Side-chain swaps in a minibinder against a Vibrionaceae nicotinamidase

A loop proline, set just beyond a pair of acidic residues, is the landmark of this site on the target, a nicotinamidase from Vibrionaceae. The starting design, a 65-residue minibinder, meets the site mainly through its third helix, with additional contacts from its first. All structures and binding effects described here are computed, and none has been measured.

Target sequence: MTVRVNYQTTAVIDVDPEKGFSELCPDELPVAGALDIVPELLKNHAKGRLKLVSRDLHPPKAAWDAETPANMLEPVGLPNVDVKWNRHCVLGTTGVELLDGLPPVLDYDFQVNKGMDPDAHPYGIFFHDVADTKTTGANEFLKCNKIDTVVVGGLALDFCVKKSVMQALDLGFKVIVNLAATRAVLPDTVDSVIAEMKEKGALFVKNADDIIVERFA

Starting binder sequence: GRAERLQRAVRREQAELERLVQAGRTDEAKRAARRFVGRIDDPDDAEKVKLKLDYFVLYQAVRAR

The two are predicted to dock like this:
Amino acid sequence: MTVRVNYQTTAVIDVDPEKGFSELCPDELPVAGALDIVPELLKNHAKGRLKLVSRDLHPPKAAWDAETPANMLEPVGLPNVDVKWNRHCVLGTTGVELLDGLPPVLDYDFQVNKGMDPDAHPYGIFFHDVADTKTTGANEFLKCNKIDTVVVGGLALDFCVKKSVMQALDLGFKVIVNLAATRAVLPDTVDSVIAEMKEKGALFVKNADDIIVERFA
Amino acid sequence: GRAERLQRAVRREQAELERLVQAGRTDEAKRAARRFVGRIDDPDDAEKVKLKLDYFVLYQAVRAR
């Protein structure tokens, strides 16, 4: 499917494109194919006037730390943590670095660091808490810059990308997800995750070439 | 109790899945995980364990490269 966007009112969101989610950090939280999203993320950057990035940025000790891979996805039972994860994207480590080939963080128009609270593991770019009550500033930045449309990629489709998409839809944005610019933690959930986002109103394109940019003077 | 017994069974299955993946038998590990999940009576437990083992196999496959 082909979609049209207005360059002036469109922003691009790179969700958590960090080494800690790739094969470069096999002991963190690698997502299969994570390194392959970079060329499509770069193509997304041409589709809107502004670009935003989010990063997981975690303390060395957190309530959600699985401690061993065998414990991943076990429930935690805290208000701002759903399940355990391997320790990943810890402040000061290679895991928080953006994937190679992306622009430096300072070249993004807005940056969110999320998950520094040791009692929280939020997924989406727009709120610091699971209940979506403590804003990161991303929505305010986009609204102040007259953005009505977001083009989304990053890691992972079924977690941080999905949550960011659902938040953006609730906040009133038109949302376009580039499937070539994202990968899933759990590939078998991809069809149901896409269906859920589509039901809520998200649009999906196969790759960035299916996003037609309209530029206005 | 029941939850503890399931947890121990899951840990034994994870050890077998890890051995299979490290031996290059990832497709066999995926099938073994699905057979294990199929033996879980409680549907909520089955779904949670399915997600956990599916991710565990994929995680081990990435590490084995």

Each variant carries one swap in the binder and is compared with the template, meaning the best design up to that point.

1. Asparagine in place of Tyr59 is predicted to be harmful. The tyrosine, on helix 3, lies against target Pro30, Pro69 and Met72 and hydrogen-bonds to target Asn86. Asparagine may be too short to span this space, although its placement is too uncertain to confirm that.

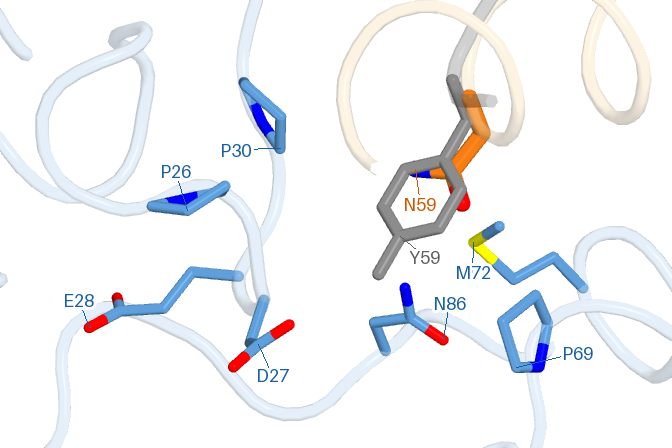
Asparagine (orange) in place of binder Tyr59 (gray), with target residues in blue, including Pro30, Pro69, Met72 and Asn86. These views use one predicted model apiece and draw its polar contacts as dashes; the text goes by what most predictions agree on, which may be fewer bonds.

2. Proline in place of Gln14, on helix 1, leaves predicted binding about the same. Glutamine touches target Ala70 and hydrogen-bonds to its backbone, whereas proline keeps only the packing. The hydrogen bond therefore seems to contribute little, and the template is unchanged.

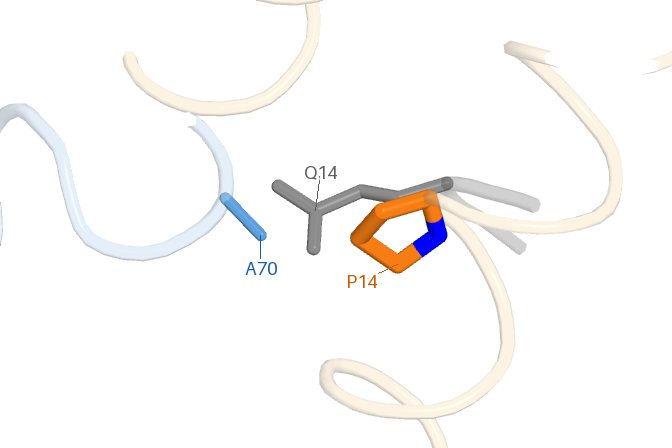
Proline in place of binder Gln14, beside target Ala70.

3. With aspartate in place of Val62, the design is predicted to bind worse. Valine, near the end of helix 3, rests on target Pro30, while the aspartate cannot be reliably positioned. A carboxylate plausibly suits neither the nonpolar proline ring nor the acidic residues around it, and valine stays.

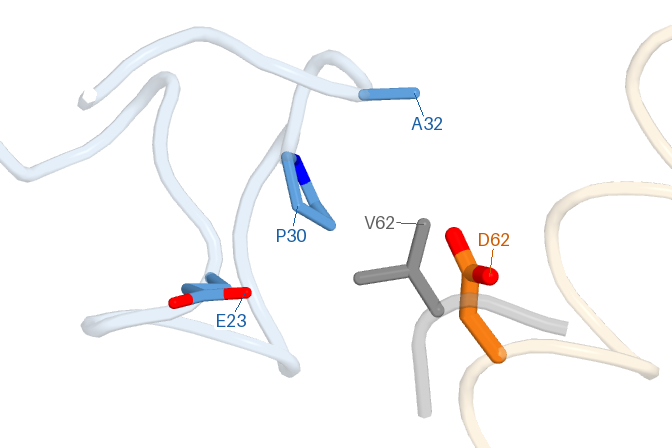
Aspartate in place of binder Val62, with target Glu23, Pro30 and Ala32.

4. Aspartate in place of Arg34 is predicted to be harmless. Neither side chain holds a steady contact with the target from this helix 2 position. Elsewhere, binder Lys52 gains a hydrogen bond to the backbone of target Met72 and binder Tyr55 reaches target Leu73, while binder Leu51 leaves target Leu186. These shifts bring no net benefit, so the swap is not kept.

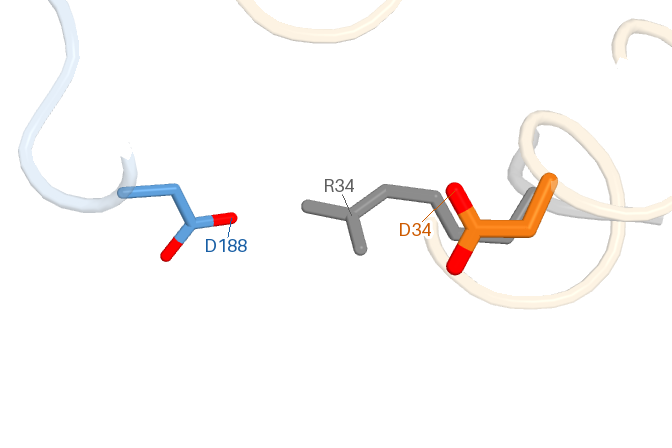
Aspartate in place of binder Arg34, with target Asp188.

5. The predicted effect of histidine in place of Arg63 is negative. Arginine forms a salt bridge from helix 3 to target Asp27. No dependable arrangement emerges for histidine, but a shorter, mostly neutral side chain would be unlikely to preserve that pairing.

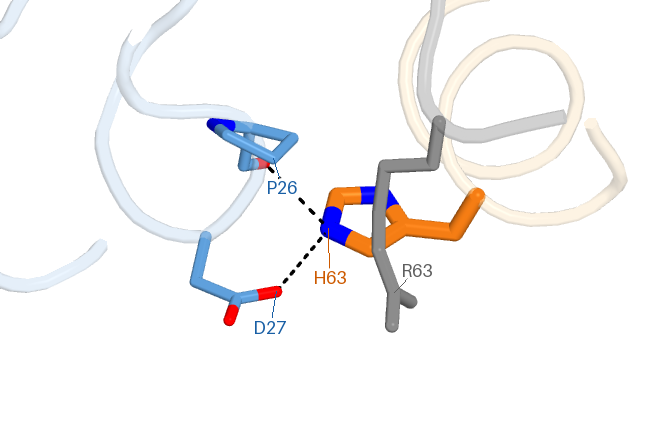
Histidine in place of binder Arg63, with target Pro26 and Asp27.

6. Isoleucine in place of Gln14 has a roughly neutral predicted effect and is set aside. Its side chain cannot make glutamine's hydrogen bond to the backbone of target Ala70. Its modelled position is uncertain, however, so the contacts cannot explain why it is tolerated.

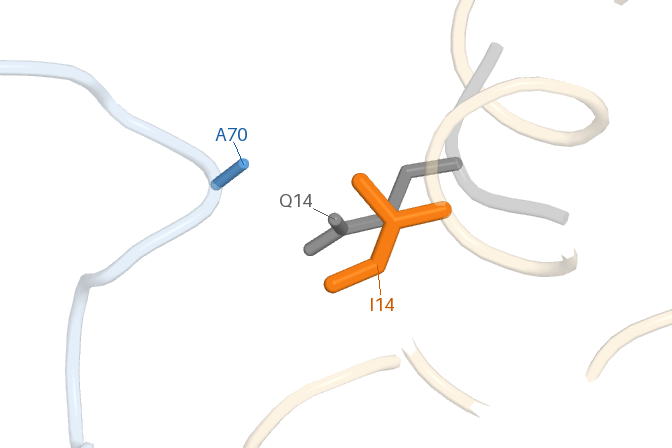
Isoleucine in place of binder Gln14, beside target Ala70.

7. With tyrosine in place of Leu58, the design is predicted to bind far better and becomes the template. Leucine, on helix 3, touches target Pro187, whereas tyrosine lies against target Ala32 and Val185 and hydrogen-bonds to the Ala32 backbone. A broad ring with a polar tip probably suits this patch of small nonpolar side chains and accessible backbone. Nearby, binder Lys52 gains a hydrogen bond to the backbone of target Met72, and binder Tyr55 trades target Leu29 for Leu73 and Trp85.

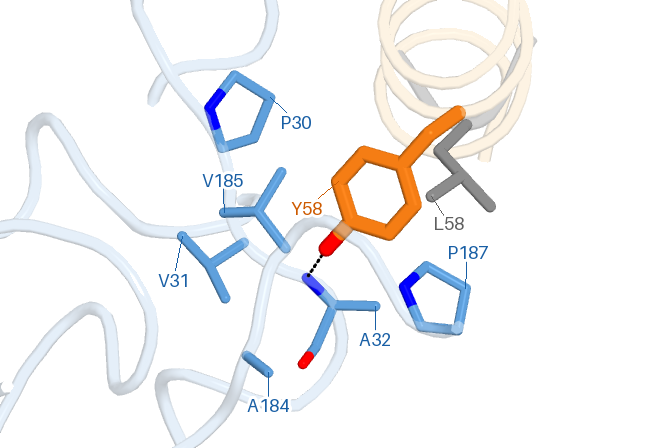
Tyrosine in place of binder Leu58, with target residues including Ala32, Val185 and Pro187.

8. Alanine in place of Arg34 makes little difference to predicted binding. In the current template the arginine forms a salt bridge with target Asp188, while alanine has no lasting target contact. The bridge appears dispensable, but removing it gains nothing, and arginine remains.

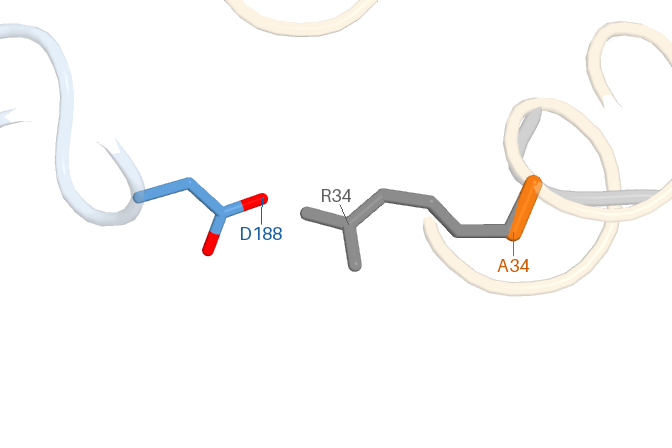
Alanine in place of binder Arg34, with target Asp188.

9. Isoleucine in place of Leu51, on helix 3, is predicted to be harmless. Leucine only grazes target Leu73 and Leu186, whereas isoleucine settles against target Leu186 and Thr189. Binder Tyr58 gains a hydrogen bond to target Glu23. Binder Tyr55 picks up target Leu29 and a hydrogen bond to the Pro30 backbone, but loses target Leu73, Trp85 and Leu186. Gains and losses may cancel, and the swap is not adopted.

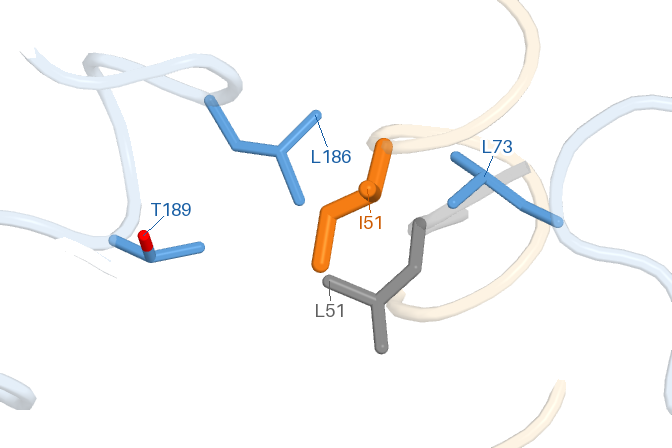
Isoleucine in place of binder Leu51, with target Leu73, Leu186 and Thr189.

10. The variant with arginine in place of Tyr58 is predicted to bind far worse. It gives up the ring that covers target Ala32 and Val185, together with the hydrogen bond to the Ala32 backbone, and the arginine's own contacts cannot be assigned with confidence. A flexible, charged chain is presumably a poor substitute on this patch, so tyrosine stays.

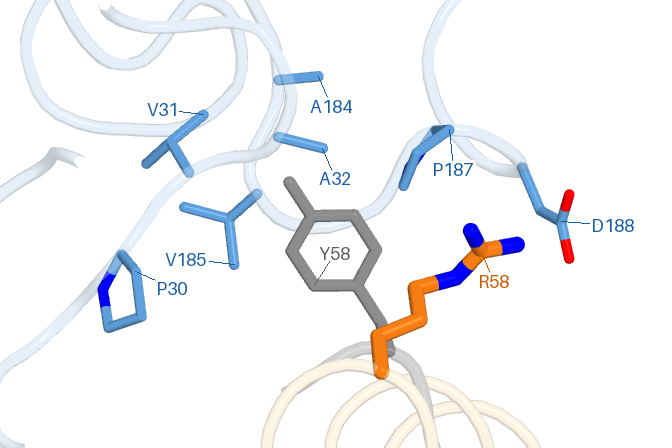
Arginine in place of binder Tyr58, with target residues including Ala32, Val185 and Asp188.

11. Arginine in place of Gln7 is predicted to be helpful and is carried forward. Glutamine, on helix 1, scarcely reaches target Glu74, while the longer, positively charged arginine forms a salt bridge with it, the likely source of the gain. Binder Leu51 also meets target Thr189, and binder Tyr55 shifts toward target Leu29 and Pro30 as in variant 9, where the same exchange of contacts comes with no overall gain.

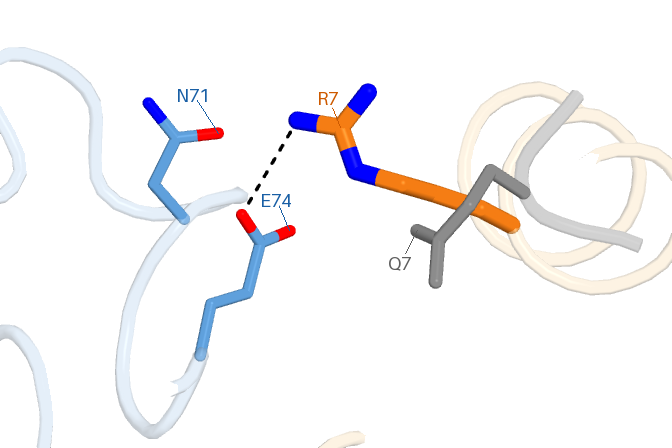
Arginine in place of binder Gln7, with target Asn71 and Glu74.

12. For leucine in place of Gln14, the predicted effect is negligible. Leucine keeps the packing against target Ala70 without the backbone hydrogen bond, and binder Tyr58 gains contact with target Glu23. The bond again looks optional, though the template retains glutamine.

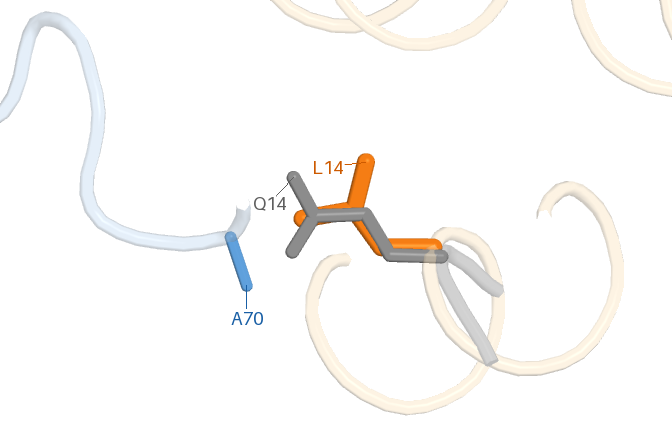
Leucine in place of binder Gln14, beside target Ala70.

13. Tryptophan in place of Tyr55 has a negative predicted effect. From helix 3, tyrosine sits among target Leu29, Met72 and Val185 and hydrogen-bonds to the backbone of target Pro30. Tryptophan keeps Leu29 and Met72 and adds target Pro69, but loses Val185 and the hydrogen bond. Binder Tyr59 also loses its bond to the backbone of target Asp27 and its contact with target Asn86, suggesting that the larger ring disturbs its neighbour one turn along the helix.

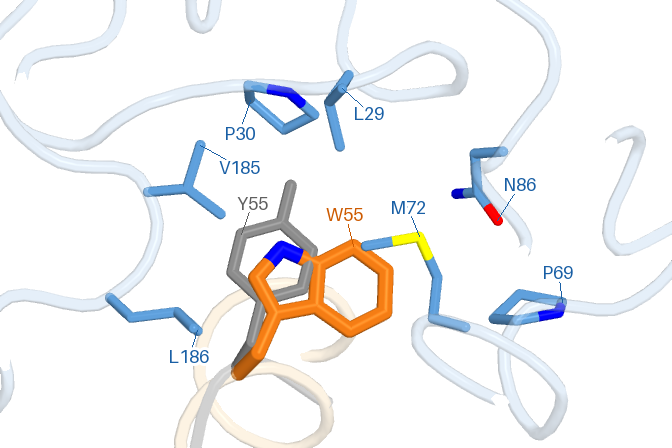
Tryptophan in place of binder Tyr55, with target residues including Leu29, Pro30, Pro69, Met72 and Val185.

14. Tryptophan in place of Tyr59 is predicted to be harmful. In this template, tyrosine touches target Asp27, Pro30, Pro69 and Asn86 and hydrogen-bonds to the Asp27 backbone. Tryptophan retains that packing, adds target Met72 and bonds to the backbone of target Glu28 instead. These contacts do not account for the decline, and the swap is dropped.

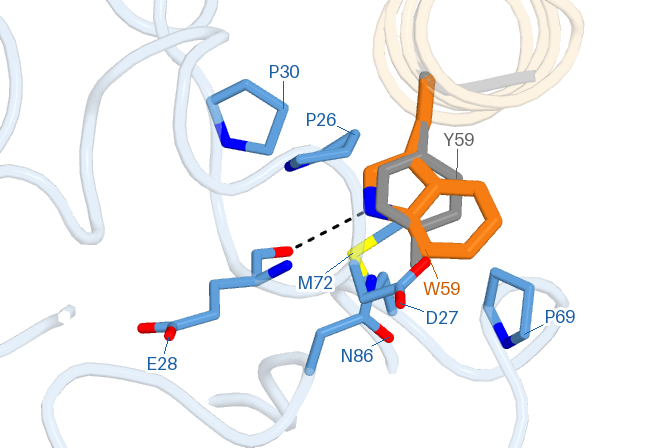
Tryptophan in place of binder Tyr59, with target residues including Asp27, Glu28, Pro30, Met72 and Asn86.

15. With glutamine in place of Tyr59, the design is predicted to bind better and becomes the template. Glutamine gives up the ring's contacts with target Asp27 and Pro69 but still touches target Pro30, and it hydrogen-bonds to target Asn86 and the backbones of target Pro26 and Glu28. Binder Tyr58 gains contact with target Glu23, while binder Val62 loses target Pro30. Well-placed hydrogen bonds seem to matter more here than bulk. Asparagine, tried on the starting design, carries the same amide but is one methylene shorter and may not reach these partners.

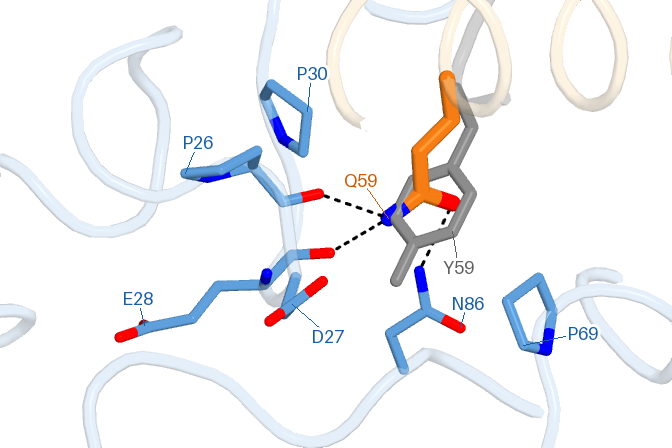
Glutamine in place of binder Tyr59, with target residues including Pro26, Glu28, Pro30 and Asn86.

The best design overall combines arginine in place of Gln7, tyrosine in place of Leu58 and glutamine in place of Tyr59. It is predicted to bind far better than the starting design, and its interface is modelled with confidence.

Final binder sequence: GRAERLRRAVRREQAELERLVQAGRTDEAKRAARRFVGRIDDPDDAEKVKLKLDYFVYQQAVRAR

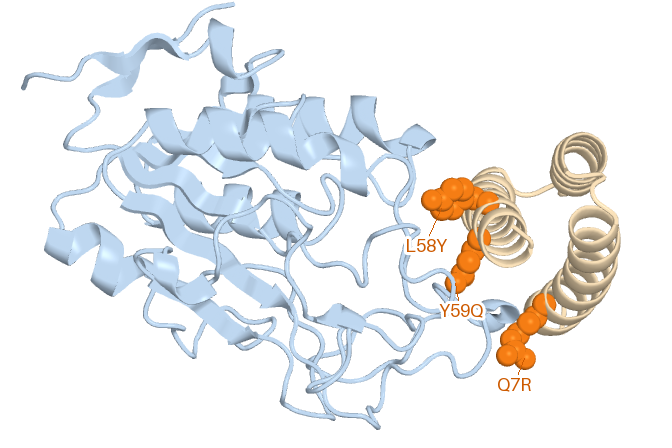
The final complex, with the target pale blue, the binder pale orange and the side chains that differ from the start as orange spheres.

Against this target, the predictions favor an interface carried by binder helix 3, with side chains that both pack around target Pro30 and hydrogen-bond to the backbone of its loop. Tyrosine at binder position 58 brings the largest predicted gain, and tyrosine at 55 and glutamine at 59 follow the same pattern. Valine is preferred to aspartate at 62. Arginines at 7 and 63 suit target Glu74 and Asp27, respectively. Binder Lys52 and Phe56 also contact the target, but no swap tests their importance, while positions 14, 34 and 51 accept the swaps tried without benefit. The predictions disfavor tryptophan at 55 or 59, a short amide at 59, histidine at 63 and, above all, arginine at 58, despite the site's many acidic residues.